The target is L-2-amino-thiazoline-4-carboxylic acid hydrolase.

Target sequence: MGKYPELESLSKEELIEIIVDEAKNWLAHDGLWFQAVERHFGLETAIKLDEEAWKDFTVIEANRIKKRLNLPENGGLDALEKALNFRMYRRINDQIIERVDENILVLKMINCRVQAARERKKMDFFPCKSVGIIEYSYFAKAIDSRIETEVIKCPPDDIKNSGFYCAWKFVLNK

Starting minibinder sequence: PKKTSVEEVDAYMAEHPDVKARLEELYALGEDYEDKGDDARLDATVDEIKAIAKENDVNLFYLNRYMQNV

Predicted starting complex, target first:
């Protein structure tokens, strides 16, 4: 019996649901922490601190994914595509990954749990762009240092007719 | 999905009032469950919305935008 007998007694389906719940729990804590900072110090400070946290966190996450999936160092867009499917946000959001050509990969968020919740509450979209470019740039670099990240569109950009909540372009510079 | 604009969703819902009525009910329930912190029921409600969107070839992003204004 391994280290976690309570998990070993569960079915694969039950384990997957727990993995999804843990990602949701992480998002809830992340959001509540952000809101506490915003409430006490304002939105600008909360975003600045969130940028700092993401710069480190996204690399930690990428490195764990590389180890878990045994991905090669600098494994290109193939490795990045696999890695993007194992981020905690993949358990939370609905994403599409499109391989445009040998050097370009695009990630689109068709549904975003945070933004959809704000829509239901009639709130403005959260301005994710400044954090997102750090989040995705440092993630991609941790997978392959030759990858550059560009924002296609992300709030505060106008996403009214985009068909997605945000989208990111990854360019492999061989 | 076939419906890929708010205008296409609006035209579709005008021709399918039963689908529109069910979605209005589900979005109202989702708002209520979210206000109460009932995450399990909220998740189930969102899953049903996604199933209806798929059955009717409606892009979920545009459905969310459409439902903002109904």
């Amino acid at each position: 019996m391994g280290k976690y007998p309570e998990l070993e007694s569960l079915s694969k389906e039950e384990l997957i649901e727990i993995i999804v719940d843990e990602a949701k729990n992480w998002l809830a804590h992340d959001g509540l922490w952000f809101q506490a900072v915003e409430r006490h110090f304002g939105l600008e400070t909360a975003i600045k601190l969130d940028e700092e946290a993401w710069k480190d966190f996204t690399v930690i996450e990428a490195n764990r994914i590389k180890k878990r999936l045994n991905l090669p160092e600098n494994g290109g867009l193939d490795a990045l595509e696999k890695a993007l499917n194992f981020r905690m946000y993949r358990r939370i959001n609905d994403q599409i990954i499109e391989r445009v050509d040998e050097n370009i990969l695009v990630l689109k968020m068709i549904n975003c749990r945070v933004q959809a919740a704000r829509e239901r509450k009639k709130m403005d979209f959260f301005p994710c762009k400044s954090v997102g470019i750090i989040e995705y740039s440092y993630f991609a670099k941790a997978i392959d240092s030759r990858i550059e990240t560009e924002v296609i569109k992300c709030p505060p950009d106008d996403i009214k007719n985009s068909g997605f909540y945000c989208a990111w372009k990854f360019v492999l510079n061989k | 999905p076939k419906k890929t604009s708010v205008e296409e969703v609006d035209a579709y819902m005008a021709e399918h009032p039963d689908v529109k009525a069910r979605l209005e009910e589900l979005y109202a329930l989702g708002e209520d469950y979210e206000d109460k912190g009932d995450d399990a029921r909220l998740d189930a409600t969102v899953d049903e919305i996604k199933a209806i969107a798929k059955e009717n070839d409606v892009n979920l992003f545009y459905l969310n935008r459409y439902m903002q204004n109904v």

All structures and binding outcomes here came from computed models of the interface, not from measurements.

## Design 1

The binder's S5D, N59D and N64E each added a negative charge. S5 had no steady target contact, loop residue N59 grazed the target's G163, and N64, on binder helix 4, hydrogen-bonded to the target's Y165.

Once these edits were made, the binder was predicted to grip more loosely than the starting design, which remained the baseline. The model could not place it reliably. E64 may have been repelled by the target's nearby E119, but no edit was isolated.

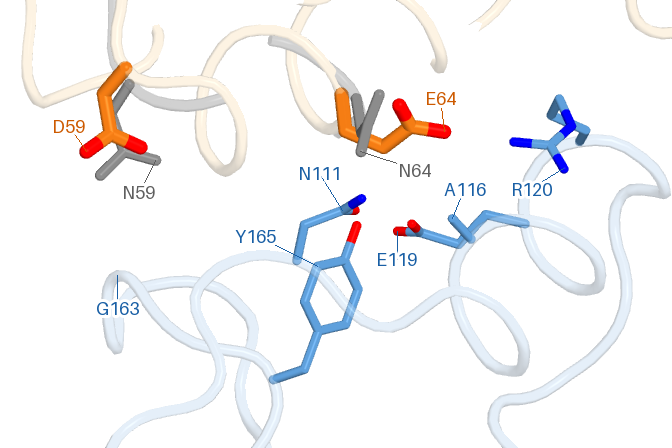
N64E and N59D near target N111, E119, G163 and Y165, with old side chains gray, new ones orange and target residues blue. In every panel, a dashed line is a polar contact in that particular model; only those that persist from model to model count as bonds in the text.

## Design 2

E31V, Y62Q and N64H came together. E31, on helix 2, brushed the target's R120. Y62, on helix 4, lay against target N161 and G163 and hydrogen-bonded to their backbone, while N64 bonded to Y165.

The edits kept predicted affinity about at baseline and were not retained. V31 packed on target R120 and K121, and H64 bonded to N111, but Q62 lost the tyrosine's hold. Gains and losses may have cancelled.

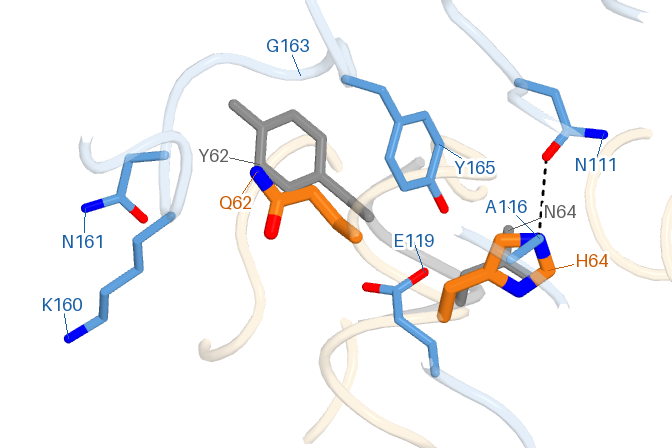
Y62Q and N64H near target N111, N161, G163 and Y165.

## Design 3

K50Q removed helix 3's salt bridge to target D94. F61I replaced a helix 4 ring nestled against target I159, K160, G163, F164 and Y165, and N64D altered Y165's hydrogen-bond partner.

In this variant, the predicted interaction was greatly weakened, and the baseline stood. No dependable pose emerged. The lost charge pair, the smaller side chain at 61 or the new acid could each have contributed.

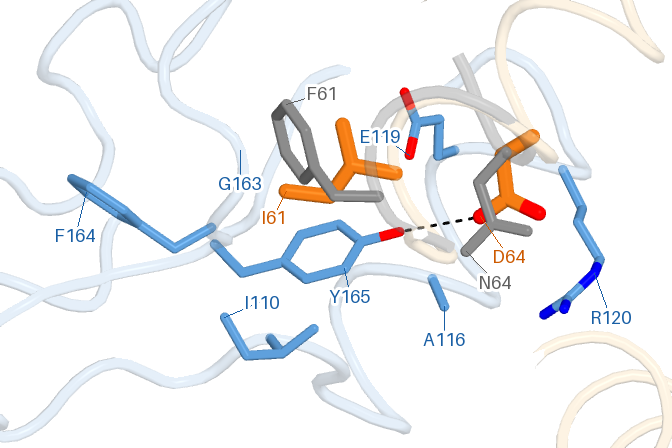
F61I and N64D near target E119, G163, F164 and Y165.

## Design 4

D43Y replaced a helix 3 aspartate that formed salt bridges with target K24 and R113. Y62L and N64G removed side chains that bonded to the target's N161 and G163 backbone and to Y165, respectively.

With these edits, the binder was expected to grip far more loosely, and they were dropped. Its placement was uncertain. Leucine and glycine cannot make side-chain hydrogen bonds, and glycine tends to destabilize helices, but the blame could not be divided.

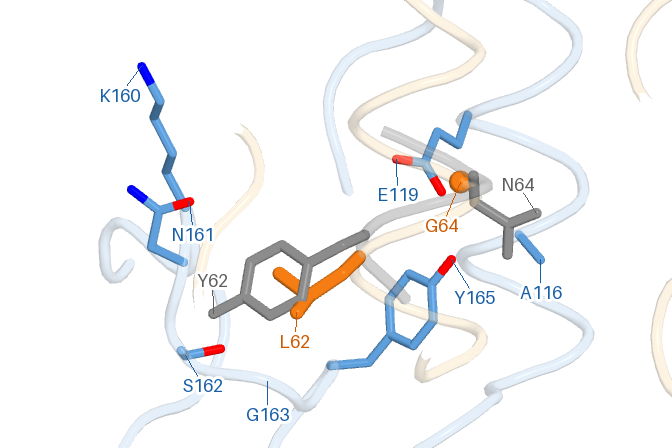
Y62L and N64G near target N161, G163 and Y165.

## Design 5

L42M changed a helix 3 leucine that only just reached target R120.

The edit left predicted affinity near baseline and was not kept. M42 also only grazed R120, so a flexible side chain of similar size apparently added little.

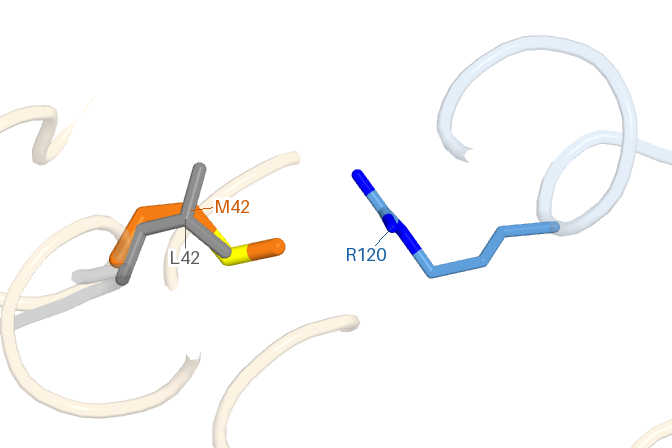
L42M beside target R120.

## Design 6

L60F enlarged a helix 4 residue that rested against target N111.

In the L60F variant, the modelled interaction was preserved, and the baseline was unchanged. F60 rested on the same residue, suggesting room for a ring but nothing more for it to reach.

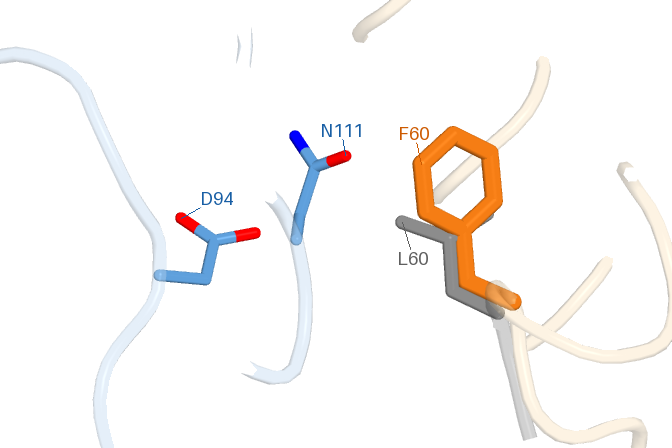
L60F near target D94 and N111.

## Design 7

R65E reversed a charge on helix 4. R65 formed a salt bridge with target E119, and both packed on K160 and bonded to its backbone.

Once R65E was made, the binder was predicted to grip far more tightly, and this became the baseline. E65 gave up the salt bridge, still packed on K160 and bonded to the N161 backbone. The binder's F61 shifted its packing from K160 to N161. A carboxylate probably suited this lysine-bearing loop better, since it can accept a hydrogen bond from a backbone NH and avoids placing like charges together.

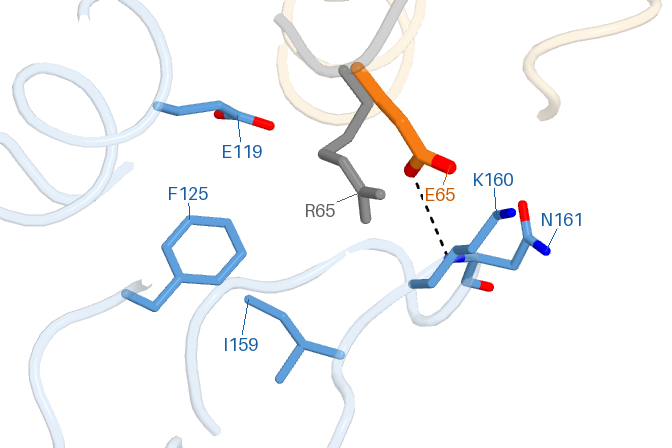
R65E near target E119, K160 and N161.

## Design 8

L42F put a ring in place of the leucine that skimmed target R120.

The edit raised predicted affinity and joined the baseline. F42 packed against R120, probably because a flat ring offers arginine a broader face than leucine or methionine does. Farther off, the binder's N59 and F61 gained contacts with target I110, which may also have helped.

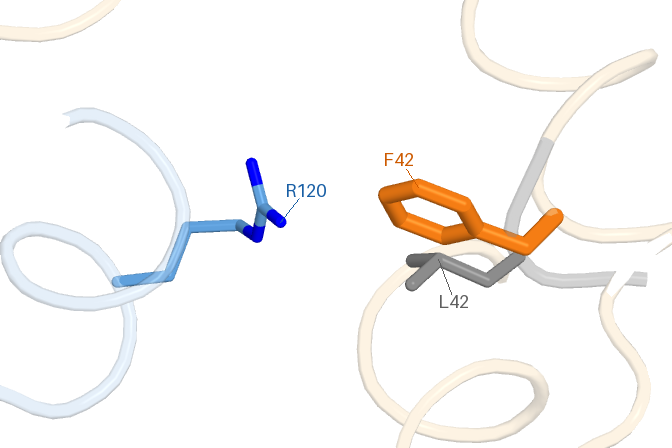
L42F beside target R120.

## Design 9

L60D, F61R, Y62F and N64Q all fell on helix 4. In the baseline, L60 packed on target D94 and N111, and F61 on I110, I159 and N161 through Y165. Y62 bonded to the G163 backbone, and N64 to N111 and Y165.

In this variant, the predicted interaction was weakened, so the baseline held. D60 sat near the like-charged D94, F62 kept its packing but lost its hydrogen bond, and Q64 made only glancing contacts. R61 retained some packing and paired with target E119, apparently too little to compensate.

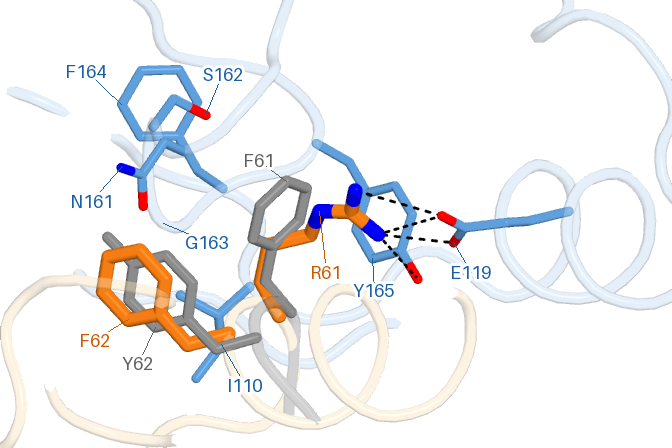
F61R and Y62F near target I110, E119, G163 and Y165.

## Design 10

E31M, E34D, D43Y and N59H were combined. E31 brushed target R120, E34 on helix 2 formed a salt bridge with it, and D43 paired with K24 and R113. N59 packed on target I110 and bonded to the G163 backbone.

With these edits, the binder was expected to grip more tightly, and all were carried forward. M31 packed on target R120 and K121, D34 paired with R113 and K121, and H59 lay against I110 and G163. Y43 packed on K24, I92 and R113 and hydrogen-bonded to R113. The binder's D35 and D39 gained salt bridges, though F42 lost its packing on R120.

Lysine and arginine have long hydrocarbon stems, so covering these while acids met the charged tips may have helped, although no single edit could be credited. D43Y had also appeared in design 4, so it did not invariably disrupt the pose.

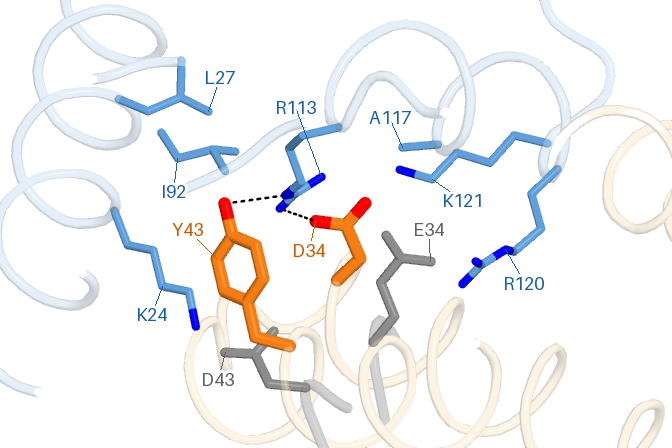
D43Y and E34D near target K24, I92, R113, R120 and K121.

## Design 11

E24I on binder helix 2, V58I in a loop and N69D on helix 4 changed residues with no steady target contact.

The edits sharply lowered predicted affinity and were discarded. The new side chains made no steady contact either, yet the binder's M31, D39 and Y43 lost contacts with target K121, R113 and I92, respectively. The effect seemed indirect, perhaps through the binder's own packing.

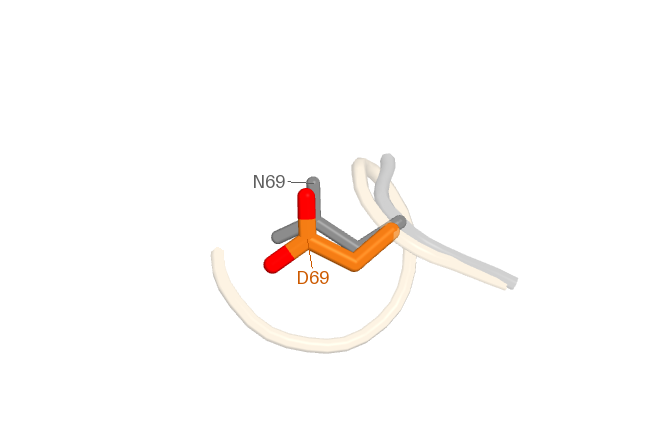
N69D, with the old binder laid onto the new pose and no target residue close enough to draw.

## Design 12

E24I and N69D, at positions clear of the target, were now combined with I49Y on helix 3, where I49 grazed target R120.

In this variant, the predicted interaction was strengthened, making it the baseline. None of the new side chains touched the target steadily. F42 regained its packing on R120, while binder D34 lost target K121 and Y43 lost I92, so the contacts did not clearly explain the gain. Comparison with design 11 suggested that V58I was harmful, I49Y helpful, or both.

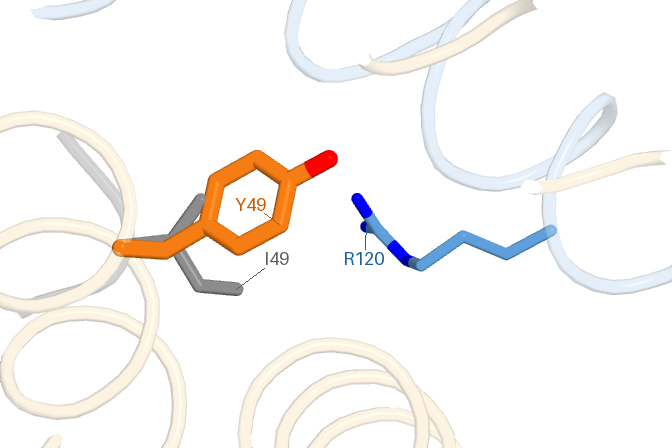
I49Y near target R120.

## Design 13

D34E and D35E lengthened helix 2 acids, the first paired with target R113 and R120 and the second with K121. F61A removed the ring lying against target I159, N161, G163, F164 and Y165.

Once these edits were made, the binder was predicted to grip far more loosely, and none was kept. The model found no reliable pose. Since both acids kept their charge, losing the ring was the likeliest cause, though it was not isolated.

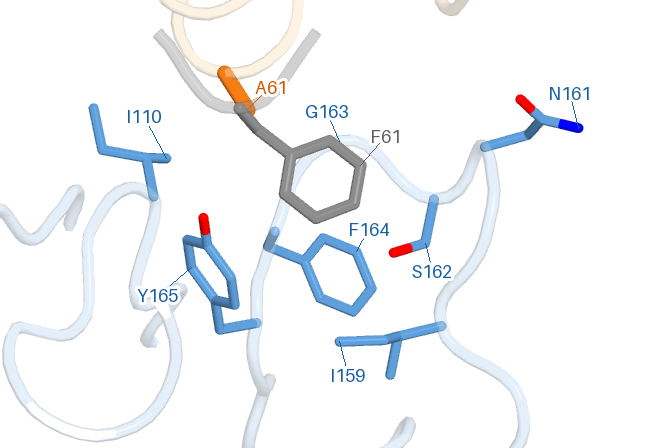
F61A near target I159, G163, F164 and Y165.

## Design 14

E65R restored the original arginine in place of the glutamate bonded to the target's N161 backbone.

The edit lowered predicted affinity, so E65 stayed. R65 recovered its salt bridge with E119, but the backbone bond disappeared and binder Y62 stopped packing on N161. As in design 7, fitting the target's loop seemed to matter more than that salt bridge.

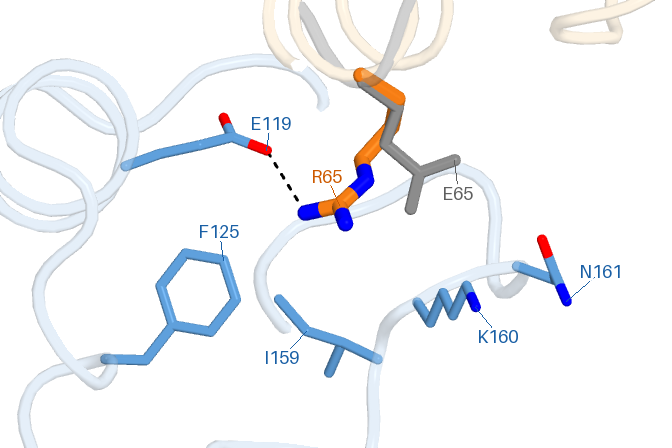
E65R near target E119, K160 and N161.

## Design 15

F61N alone put a small polar side chain where the ring met target I159, N161, G163, F164 and Y165.

In the F61N variant, the predicted interaction was greatly weakened, and F61 was retained. The binder could not be placed with confidence. Asparagine probably could not cover this largely nonpolar patch, and this time the loss traced to position 61 itself.

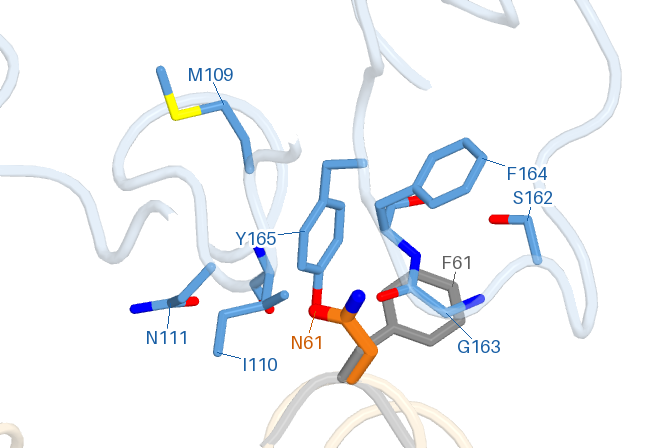
F61N, laid onto the earlier design's pose, near target I110, G163, F164 and Y165.

## Design 16

D39Y and Y43K changed helix 3, where D39 paired with target R113 and Y43 lay against K24 and R113. F61M and Y62A removed both rings from the target's N161 and G163 region.

With these edits, the binder was expected to grip far more loosely, and the baseline stood. No trustworthy pose remained. Besides the lost rings, swapping in a lysine and removing an acid near R113 probably invited repulsion.

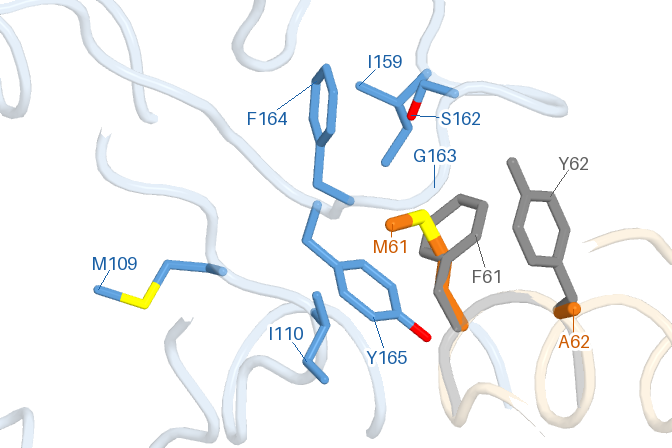
F61M and Y62A, laid onto the earlier design's pose, near target I159, G163, F164 and Y165.

## Design 17

Y27W and D34Q altered helix 2, where Y27 packed on target R120 and D34 paired with R113 and R120. N64R and Q68R altered helix 4, where N64 bonded to target N111 and Y165, and Q68 to E119 and K122.

The edits sharply lowered predicted affinity and were dropped. The pose was again uncertain. Together they made the binder more positive against a surface rich in lysine and arginine, though added bulk may also have mattered.

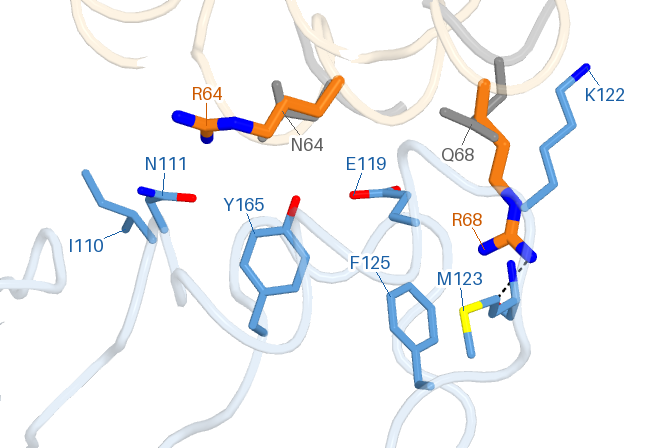
N64R and Q68R near target N111, E119, K122 and Y165.

## What the predictions favored

Design 12 was the best overall, with a confidently modelled interface and far stronger predicted binding than the start. It carried E24I, E31M, E34D, L42F, D43Y, I49Y, N59H, R65E and N69D.

Final sequence: PKKTSVEEVDAYMAEHPDVKARLIELYALGMDYDDKGDDARFYATVDEYKAIAKENDVHLFYLNEYMQDV

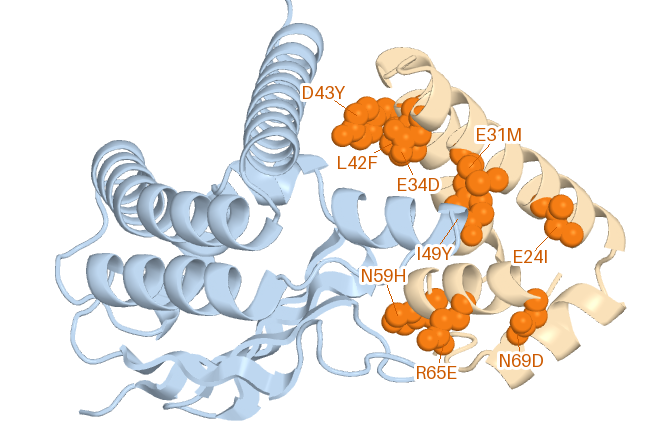
The final complex, with the target pale blue, the binder pale orange and side chains that differ from the start as orange spheres.

On helix 4, the predictions favored phenylalanine at binder position 61, against target I159, F164 and Y165, and glutamate over arginine at 65, beside K160 and N161. Y62, N64 and Q68 supplied hydrogen bonds around them, although none was tested alone. Position 60 accepted either leucine or phenylalanine.

On helices 2 and 3, the favored design met the target's K24, R113, R120 and K121 with both packing and charge. Binder Y27, M31, F42 and Y43 lay along those side chains, with a single edit supporting the ring at 42. D34, D35 and D39 supplied opposite charges, and binder K50 paired with target D94.

The predictions argued most clearly against a small polar residue at 61 and arginine at 65. Combined edits also cautioned against an acid at 60 or 64, added positive charge facing the target's basic residues, and assuming that positions outside the interface are free to change.